Nanobody edits against a putative gamma-glutamylcyclotransferase

The surface this nanobody covers is a patch of loops, helices and strands on a putative gamma-glutamylcyclotransferase from Rhodospirillales. It mixes aromatic rings, charged side chains and a glycine-rich loop, and the starting binder meets it mainly through CDR3.

Target sequence: MADAEQPAGGTVTMAFFFYGTLMDSKVLARIAGETVSPACMETAIIEGYRRVYVAGAWYPMLVAAAGGRVEGRLVHGLGRRAADAIVRYEGGGYVQRQVTVETASRGPVPAWTFMARPGVEASAEEWRLDSWRRRHKKRYLRLTEAGLEE

Starting binder: EVQLQASGGGFVQPGGSLRLSCAASGYTLGFYSVGWFRQAPGKEREFVSAIGSSGGGGTYYADSVKGRFTISRDNSKNTVYLQMNSLRAEDTATYYCAPFPGGIGKLLLGPYDYWGQGTQVTVSS

Backbone model:
């Protein structure tokens, strides 16, 4: 049980649920430092939340909302180096938390996700991946191609 | 309510130096990436520099300020600093700072919006 949750060998055994910019496979590959096979991904839903912009930013957070549902991407098979890079990308304003997400293939499953810390301010505006892709994705990928210099 | 206060601006001759401060109250700034932005009259707000959260980030500078400006943080004072050296007339602007909960890579994709008041830097030409 402990080995399955925190393996010594470098593969993280519990899947990640992404509800923001990492739902995009090219962004995910850039940040993780590896291409993630489509076979390791599926649509999943977290219940009890809405997805909104972080105030003043172009990326999202989840806020509690009774009856709310947020569609995201469940990704399994990430290596430990990829998981560490994802934690750095999310930053200290988010905390890695275990959640339950609904899948068509297996019903409810546990997953890691990143929840904004108390004090991070939500906006009222719903965040949508297709809007982010249209407005920001190309610039983001260009700026992150060379690392942190830009 | 979460607020950042930018201060330390002033009037300086070309080639001079100023140190700006960005201090938080009501929360722990060390968990956040912090960005500096500036806006000159009649121009769009532009990114200047950023520093990542403790334990996870580095520093980033716009090409126009590399080698002249240095960003740093002092978590014991809950403050981020921007040391500005070799100042030029084109550095004249109101400077703003903003916290971001994401890593430094997410900060680069944020809108050039800010929270709180700015501090005026004027470099005489």
């Amino acid at each position: 049980m402990a080995d399955a949750e925190q393996p010594a060998g470098g593969t993280v055994t519990m899947a990640f649920f992404f509800y923001g910019t990492l739902m995009d496979s090219k962004v995910l590959a850039r940040i993780a430092g590896e291409t993630v096979s489509p076979a390791c991904m599926e649509t999943a839903i977290i219940e009890g939340y809405r997805r909104v912009y972080v105030a003043g930013a172009w990326y999202p957070m989840l806020v509690a909302a009774a009856g709310g549902r947020v569609e995201g991407r469940l990704v399994h098979g990430l290596g430990r180096r990829a998981a560490d890079a994802i934690v750095r990308y999310e930053g200290g304003g988010y905390v890695q938390r275990q959640v339950t997400v609904e899948t068509a293939s297996r019903g409810p499953v546990p997953a890691w996700t990143f929840m904004a810390r108390p004090g991070v301010e939500a906006s009222a505006e719903e965040w949508r991946l297709d809007s982010w892709r249209r407005r920001h994705k190309k610039r983001y990928l260009r700026l992150t191609e060379a690392g942190l210099e830009e | 309510e979460v607020q950042l206060q930018a201060s330390g601006g002033g009037f300086v001759q070309p080639g001079g130096s100023l140190r700006l401060s960005c201090a938080a109250s009501g929360y722990t700034l060390g968990f956040y990436s912090v960005g500096w932005f500036r806006q000159a009259p009649g121009k769009e707000r532009e990114f200047v520099s950023a520093i990542g959260s403790s334990g996870g980030g580095g520093t980033y500078y716009a090409d126009s300020v590399k080698g002249r400006f240095t960003i740093s943080r002092d978590n014991s004072k809950n403050t981020v600093y921007l040391q500005m050296n070799s100042l030029r007339a084109e550095d004249t602007a109101t400077y703003y700072c903003a916290p971001f909960p994401g890593g430094i890579g997410k900060l680069l994709l944020g809108p050039y919006d800010y929270w709180g008041q700015g501090t005026q830097v004027t470099v005489s030409s």

Every structure and binding outcome here is computed, with nothing measured. Residues are numbered sequentially along each chain, not by an antibody scheme. Each trial modifies, and is compared with, the parent sequence, meaning the best design so far.

Problem 1. Is there any binding benefit from K106M?

Solution. None; it is a predicted liability. Binder Lys106, in CDR3, lies against target Tyr59 and Tyr89 and forms a salt bridge with Glu90. The methionine variant has no reliable pose. Methionine offers a long chain without the charge, so the missing salt bridge is a plausible cause.

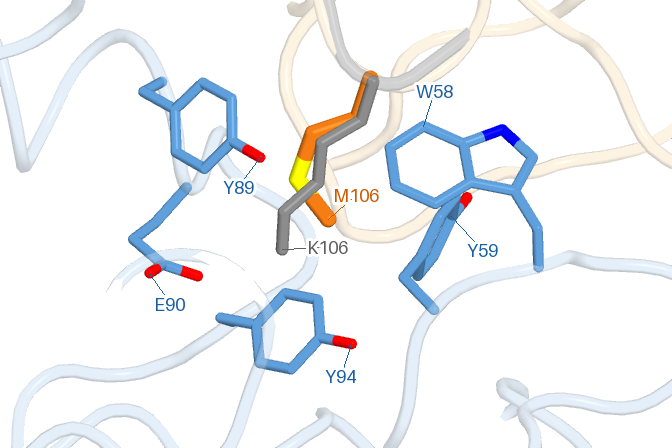
K106M, with the old side chain gray, the new one orange, and target residues including Tyr59, Tyr89 and Glu90 blue. Only one of the repeated predictions is pictured each time, with dashes for its possible hydrogen bonds; the text goes by what most predictions agree on, which may be fewer bonds.

Problem 2. What does P111V do to binding?

Solution. It weakens predicted binding. Binder Pro111, in CDR3, rests on target Trp58, while the valine variant cannot be placed with confidence. Both side chains are nonpolar, which suggests that proline's ring shape or backbone restraint matters.

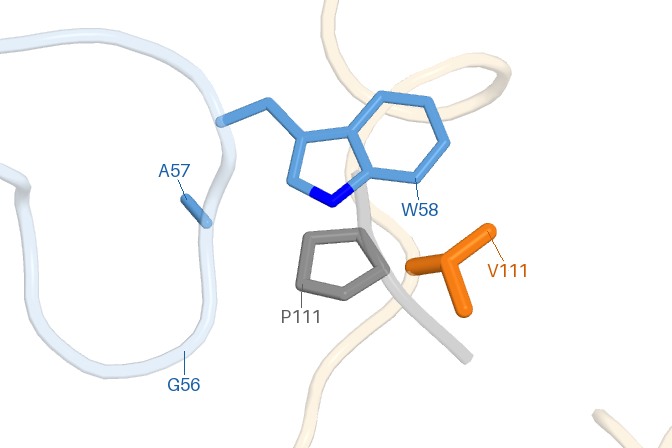
P111V beside target Gly56, Ala57 and Trp58.

Problem 3. Is the Y112L variant likely to gain or lose affinity?

Solution. It is predicted to lose affinity. Binder Tyr112, in CDR3, only grazes target Arg139, yet leucine leaves the binding arrangement uncertain. So slight a contact does not explain the loss.

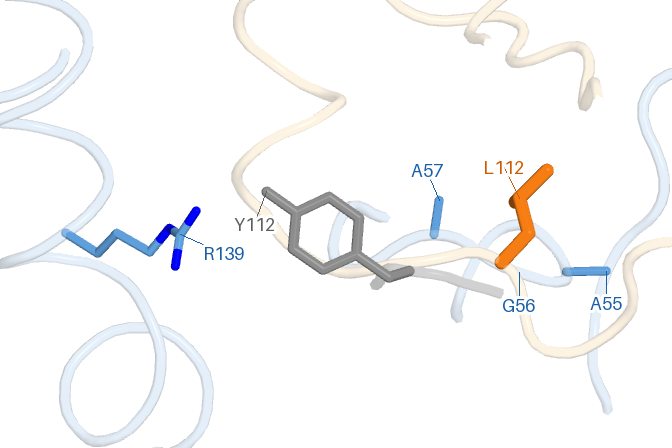
Y112L laid onto the parent's pose, near target Gly56, Ala57 and Arg139.

Problem 4. If we make G102L, do we lose affinity?

Solution. Yes, predicted affinity falls. Binder Gly102, in CDR3, hydrogen-bonds through its backbone to target Tyr59. No dependable pose emerges with leucine, whose side chain may be too large for the space there.

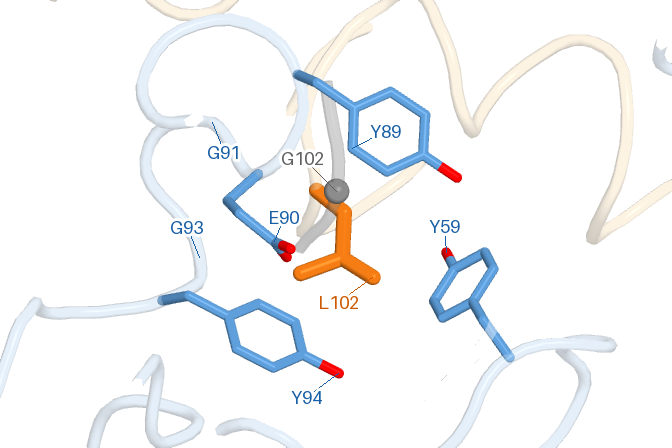
G102L among target Tyr59, Tyr89, Glu90 and Tyr94.

Problem 5. Does G102P bring any binding benefit?

Solution. No, it is modelled as a liability, and the complex is uncertain. Proline restricts the backbone and lacks an amide hydrogen, either of which could upset the hydrogen bond between binder Gly102 and target Tyr59.

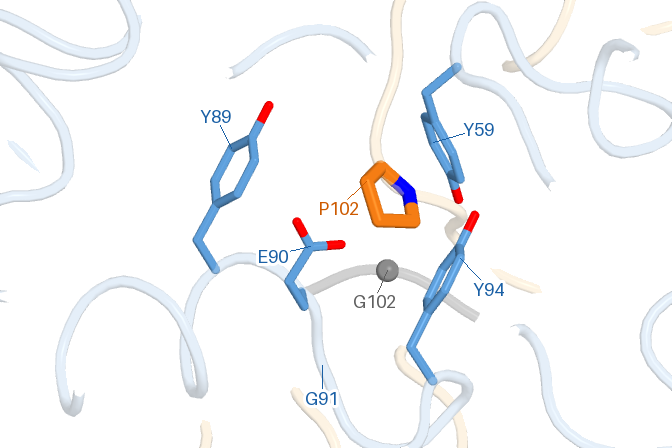
G102P laid onto the parent's pose, near target Tyr59, Tyr89 and Tyr94.

Problem 6. What does G56L do to binding?

Solution. It strengthens predicted binding. Binder Gly56, in CDR2, merely brushes target Arg88, whereas leucine settles against target Gly91. The added side chain probably covers surface that glycine cannot reach. G56L joins the parent sequence.

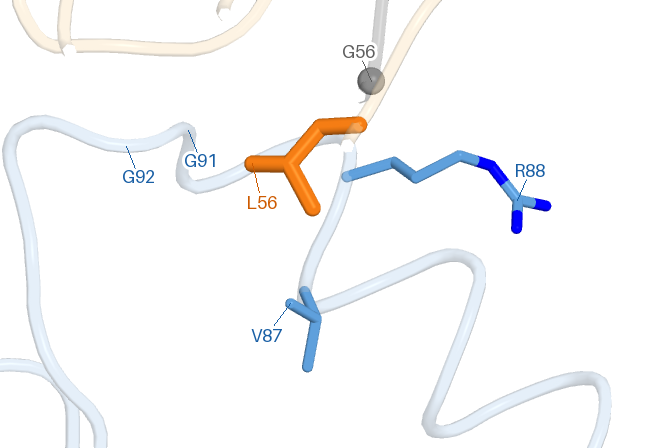
Binder edit G56L beside target Arg88, Gly91 and Gly92.

Problem 7. Should the P101Q variant gain or lose affinity?

Solution. It is expected to lose a great deal. Binder Pro101, in CDR3, nestles among target Val54, Tyr59, Gly93, Tyr94 and Val120, and shares a backbone hydrogen bond with Gly93. Glutamine yields no trustworthy pose. A flexible polar chain is probably a poor substitute for a compact ring in this largely nonpolar site.

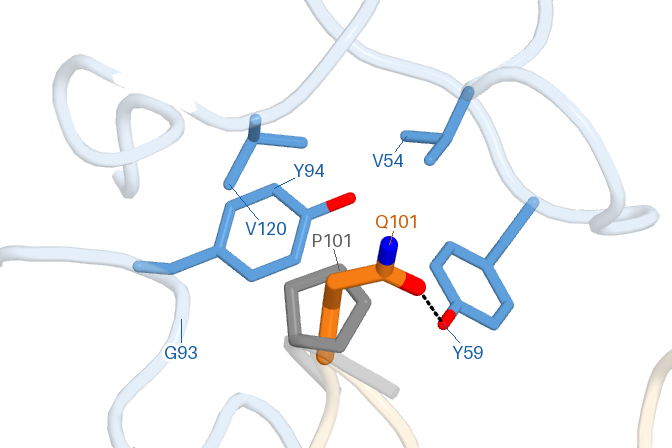
P101Q among target Val54, Tyr59, Gly93, Tyr94 and Val120.

Problem 8. If we make G105L, do we lose affinity?

Solution. No, we gain it, by a large predicted margin. Binder Gly105, in CDR3, offers a backbone hydrogen bond to target Tyr140. Leucine packs against target Tyr89, Tyr140, Thr144 and Leu148, apparently filling a hydrophobic hollow. Elsewhere, binder Pro111 gains contact with target Gly56, while binder Leu109 leaves target Tyr59. G105L is carried forward.

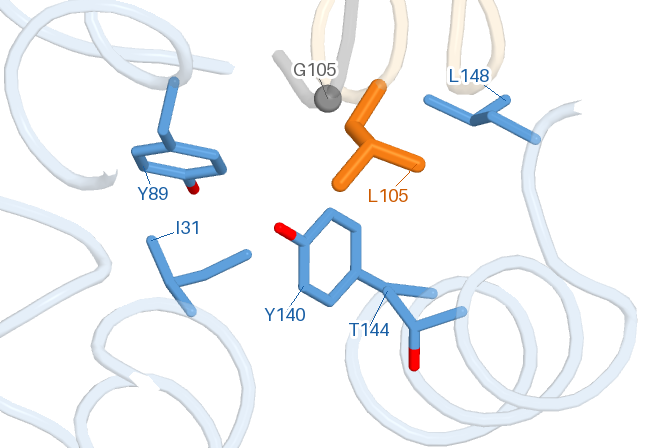
G105L among target Ile31, Tyr89, Tyr140, Thr144 and Leu148.

Problem 9. Is there any binding benefit from T59K, G102I and I104L together?

Solution. None; the set is a severe predicted liability. In CDR2, binder Lys59 forms a backbone hydrogen bond with target Glu149, which threonine only skimmed. In CDR3, Ile102 trades glycine's hydrogen bond for packing against target Tyr59 and Tyr94, and binder Leu104 reaches target Leu148, where the parent's isoleucine has no steady contact.

However, binder Leu105 loses target Tyr89 and Tyr140, and binder Leu108 loses its backbone hydrogen bond to target Arg139. These losses may outweigh the new contacts, but no single edit can be blamed.

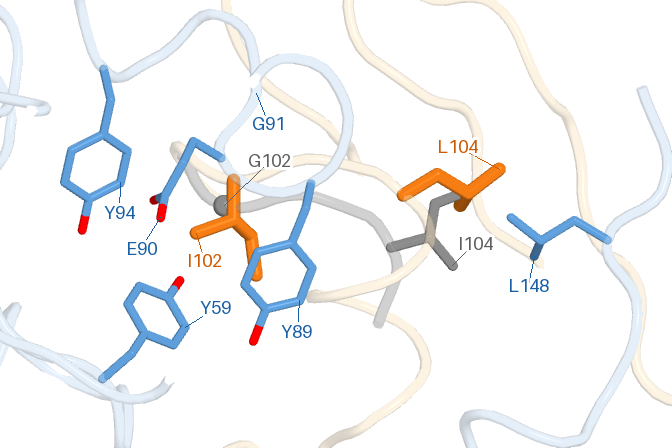
G102I and I104L with target Tyr59, Tyr89, Tyr94 and Leu148.

Problem 10. What does P111L do to binding?

Solution. It weakens modelled binding. Binder Pro111 now lies along target Gly56, Ala57 and Trp58, and leucine replaces that packing with a backbone hydrogen bond to Trp58. Binder Pro101 and Leu108 gain some packing, but binder Leu105 loses target Tyr140, and binder Leu108 and Leu109 lose backbone hydrogen bonds to target Arg139. Together with P111V, this suggests that proline helps shape the loop.

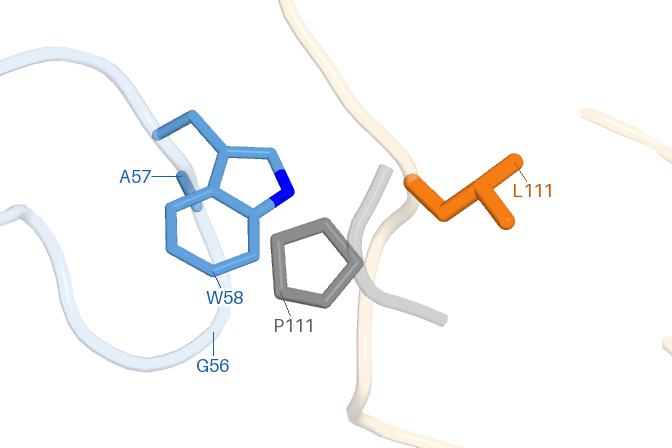
P111L beside target Gly56, Ala57 and Trp58.

Problem 11. Is a variant with Y32F, G102V and Y112R likely to gain or lose affinity?

Solution. It is predicted to gain substantially. Where binder Tyr112 hardly met target Arg139, arginine lies against target Tyr53, Gly56, Ala57 and Trp58. It adds a backbone hydrogen bond with that glycine and a salt bridge with target Glu125, although the like charge of target Arg135 is close. Binder Val102 exchanges glycine's hydrogen bond for packing against target Tyr59 and Tyr94. In CDR1, Phe32 gives up tyrosine's faint contact with target Gly119 and Val120.

In the binder's framework, Arg45 gains a backbone hydrogen bond to target Arg139, and binder Tyr60 bonds to the backbone of target Leu143 and Ala146. Binder Phe31 loses target Gly93 and Arg117, and binder Leu56 loses target Gly91. The contacts of binder Arg112 are suggestive, but this trial cannot divide the credit. All three edits enter the parent sequence.

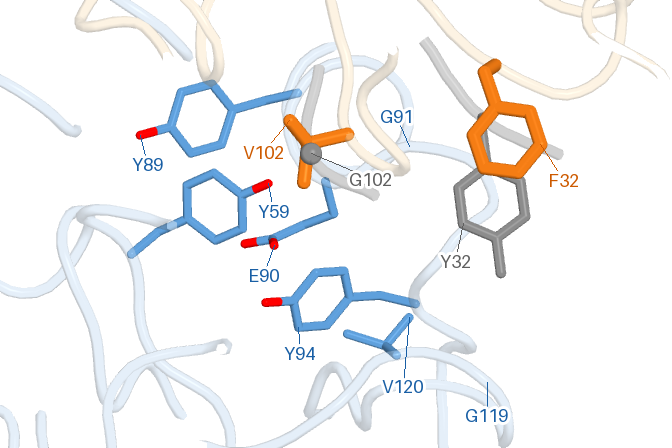
G102V and Y32F with target Tyr59, Tyr94, Gly119 and Val120.

Problem 12. If we make R112P, do we lose affinity?

Solution. Yes, computed affinity falls. Proline keeps only a light touch on target Gly56, giving up arginine's aromatic packing, backbone hydrogen bond and salt bridge. Binder Lys106 and Leu109 pick up contacts, but binder Arg45 and Tyr60 lose their bonds to target Arg139 and Ala146. This supports a role for arginine, though proline's backbone restraint may also contribute to the loss.

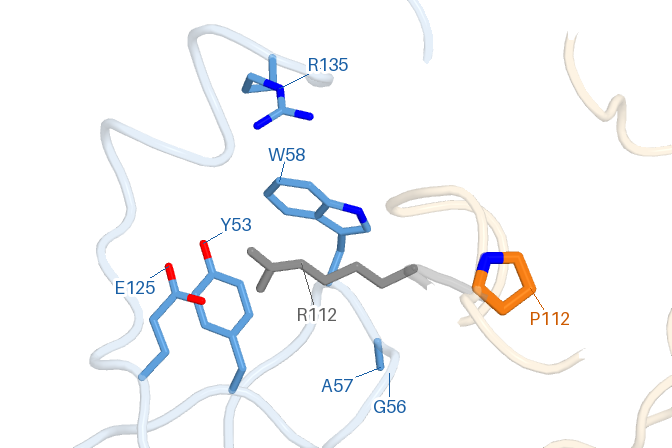
R112P with target Tyr53, Gly56, Trp58, Glu125 and Arg135.

Problem 13. Does G58D offer any binding benefit?

Solution. No benefit and no harm are predicted. Binder Gly58, in CDR2, just reaches target Glu149 and Glu150, and aspartate makes no lasting contact, perhaps because like charges stay apart. Binder Tyr60 loses contacts with target Ala146 and Leu148, and binder Leu105 with target Tyr89, at no evident cost. The parent sequence keeps glycine.

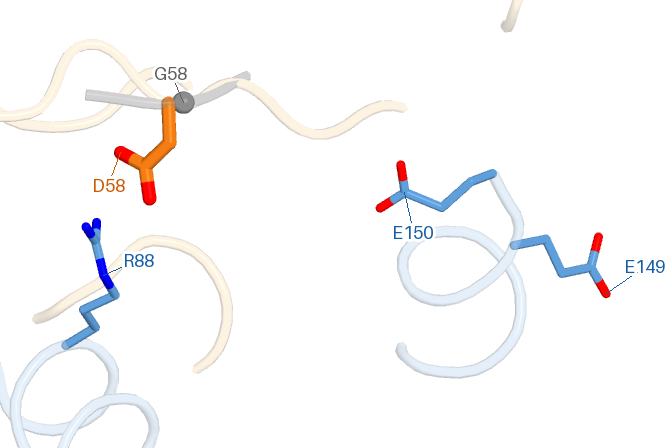
G58D near target Arg88, Glu149 and Glu150.

Problem 14. What do G103H, L108M and L109V together do to binding?

Solution. They weaken predicted binding sharply. In the parent's CDR3, Gly103 shares a backbone hydrogen bond with target Tyr89. Binder Leu108 rests on target Tyr140, Leu143 and Thr144, and binder Leu109 on target Trp58, Trp132, His136 and Tyr140. The variant has no reliable placement. Histidine may crowd a close backbone approach, or the leucine replacements may fit poorly, but the effects cannot be separated.

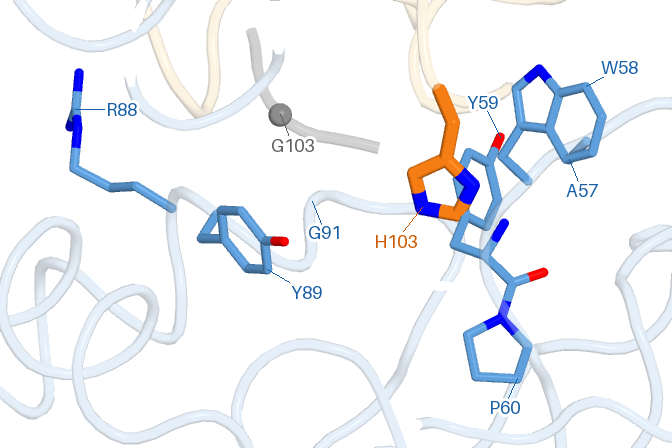
G103H laid onto the parent's pose, near target Trp58, Tyr59 and Tyr89.

Problem 15. Would the L56P variant gain or lose affinity?

Solution. It is predicted to lose heavily. Binder Leu56 now leans on target Arg88, whereas proline holds no steady contact. The pose shifts, and binder Arg45 and Tyr60 lose their bonds to target Arg139 and Ala146. Beyond removing leucine's packing, proline may bend CDR2 unfavorably.

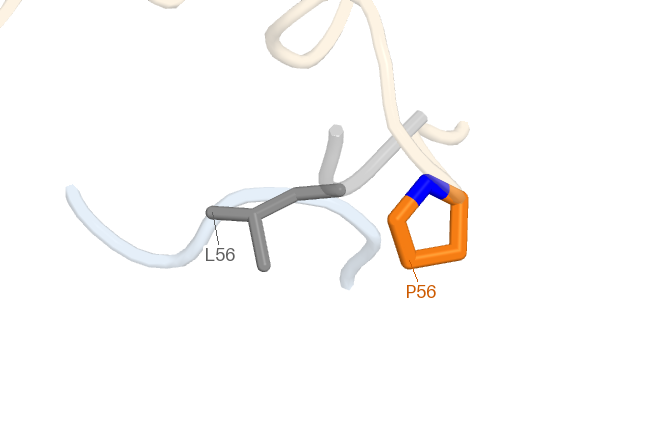
L56P with the old binder laid onto the new pose and no target residue close enough to draw.

The best design overall carries Y32F, G56L, G102V, G105L and Y112R. It is predicted to bind far better than the starting binder, with a confidently modelled interface.

Final sequence: EVQLQASGGGFVQPGGSLRLSCAASGYTLGFFSVGWFRQAPGKEREFVSAIGSSGLGGTYYADSVKGRFTISRDNSKNTVYLQMNSLRAEDTATYYCAPFPVGILKLLLGPRDYWGQGTQVTVSS

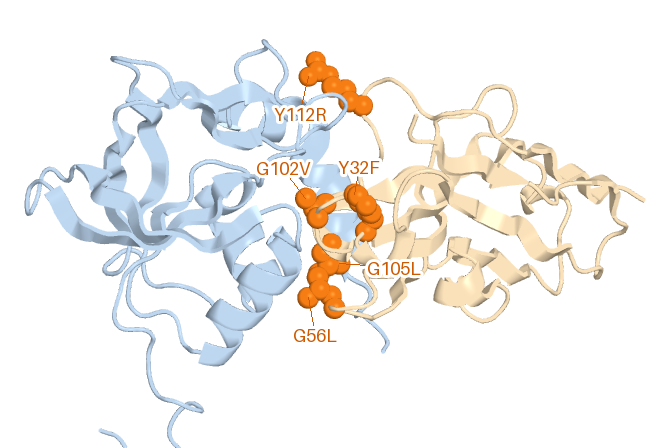
The final complex, with the target pale blue, the binder pale orange, and side chains that differ from the start as orange spheres.

For this target, the predictions favor a CDR3 that fits nonpolar side chains against aromatic surfaces. Binder Leu105 has the clearest support, alongside compact Pro101, while Leu108 and Leu109 cover the patch around target Tyr140. They also favor long, positive side chains that pack on rings while reaching an acid: binder Lys106 with target Glu90, and binder Arg112 with target Glu125. Outside CDR3, binder Leu56 adds packing and Tyr60 supplies hydrogen bonds.

On the binder, the predictions support keeping Pro111 and, less certainly, Gly103. Position 102 accommodates valine in the best design, though that edit is never tested alone; leucine and proline fare poorly there, as does the combination containing isoleucine. They argue against proline at 56 or 112, against removing the charge at 106, and against adding local contacts at the expense of the packing and backbone bonds that CDR3 already makes.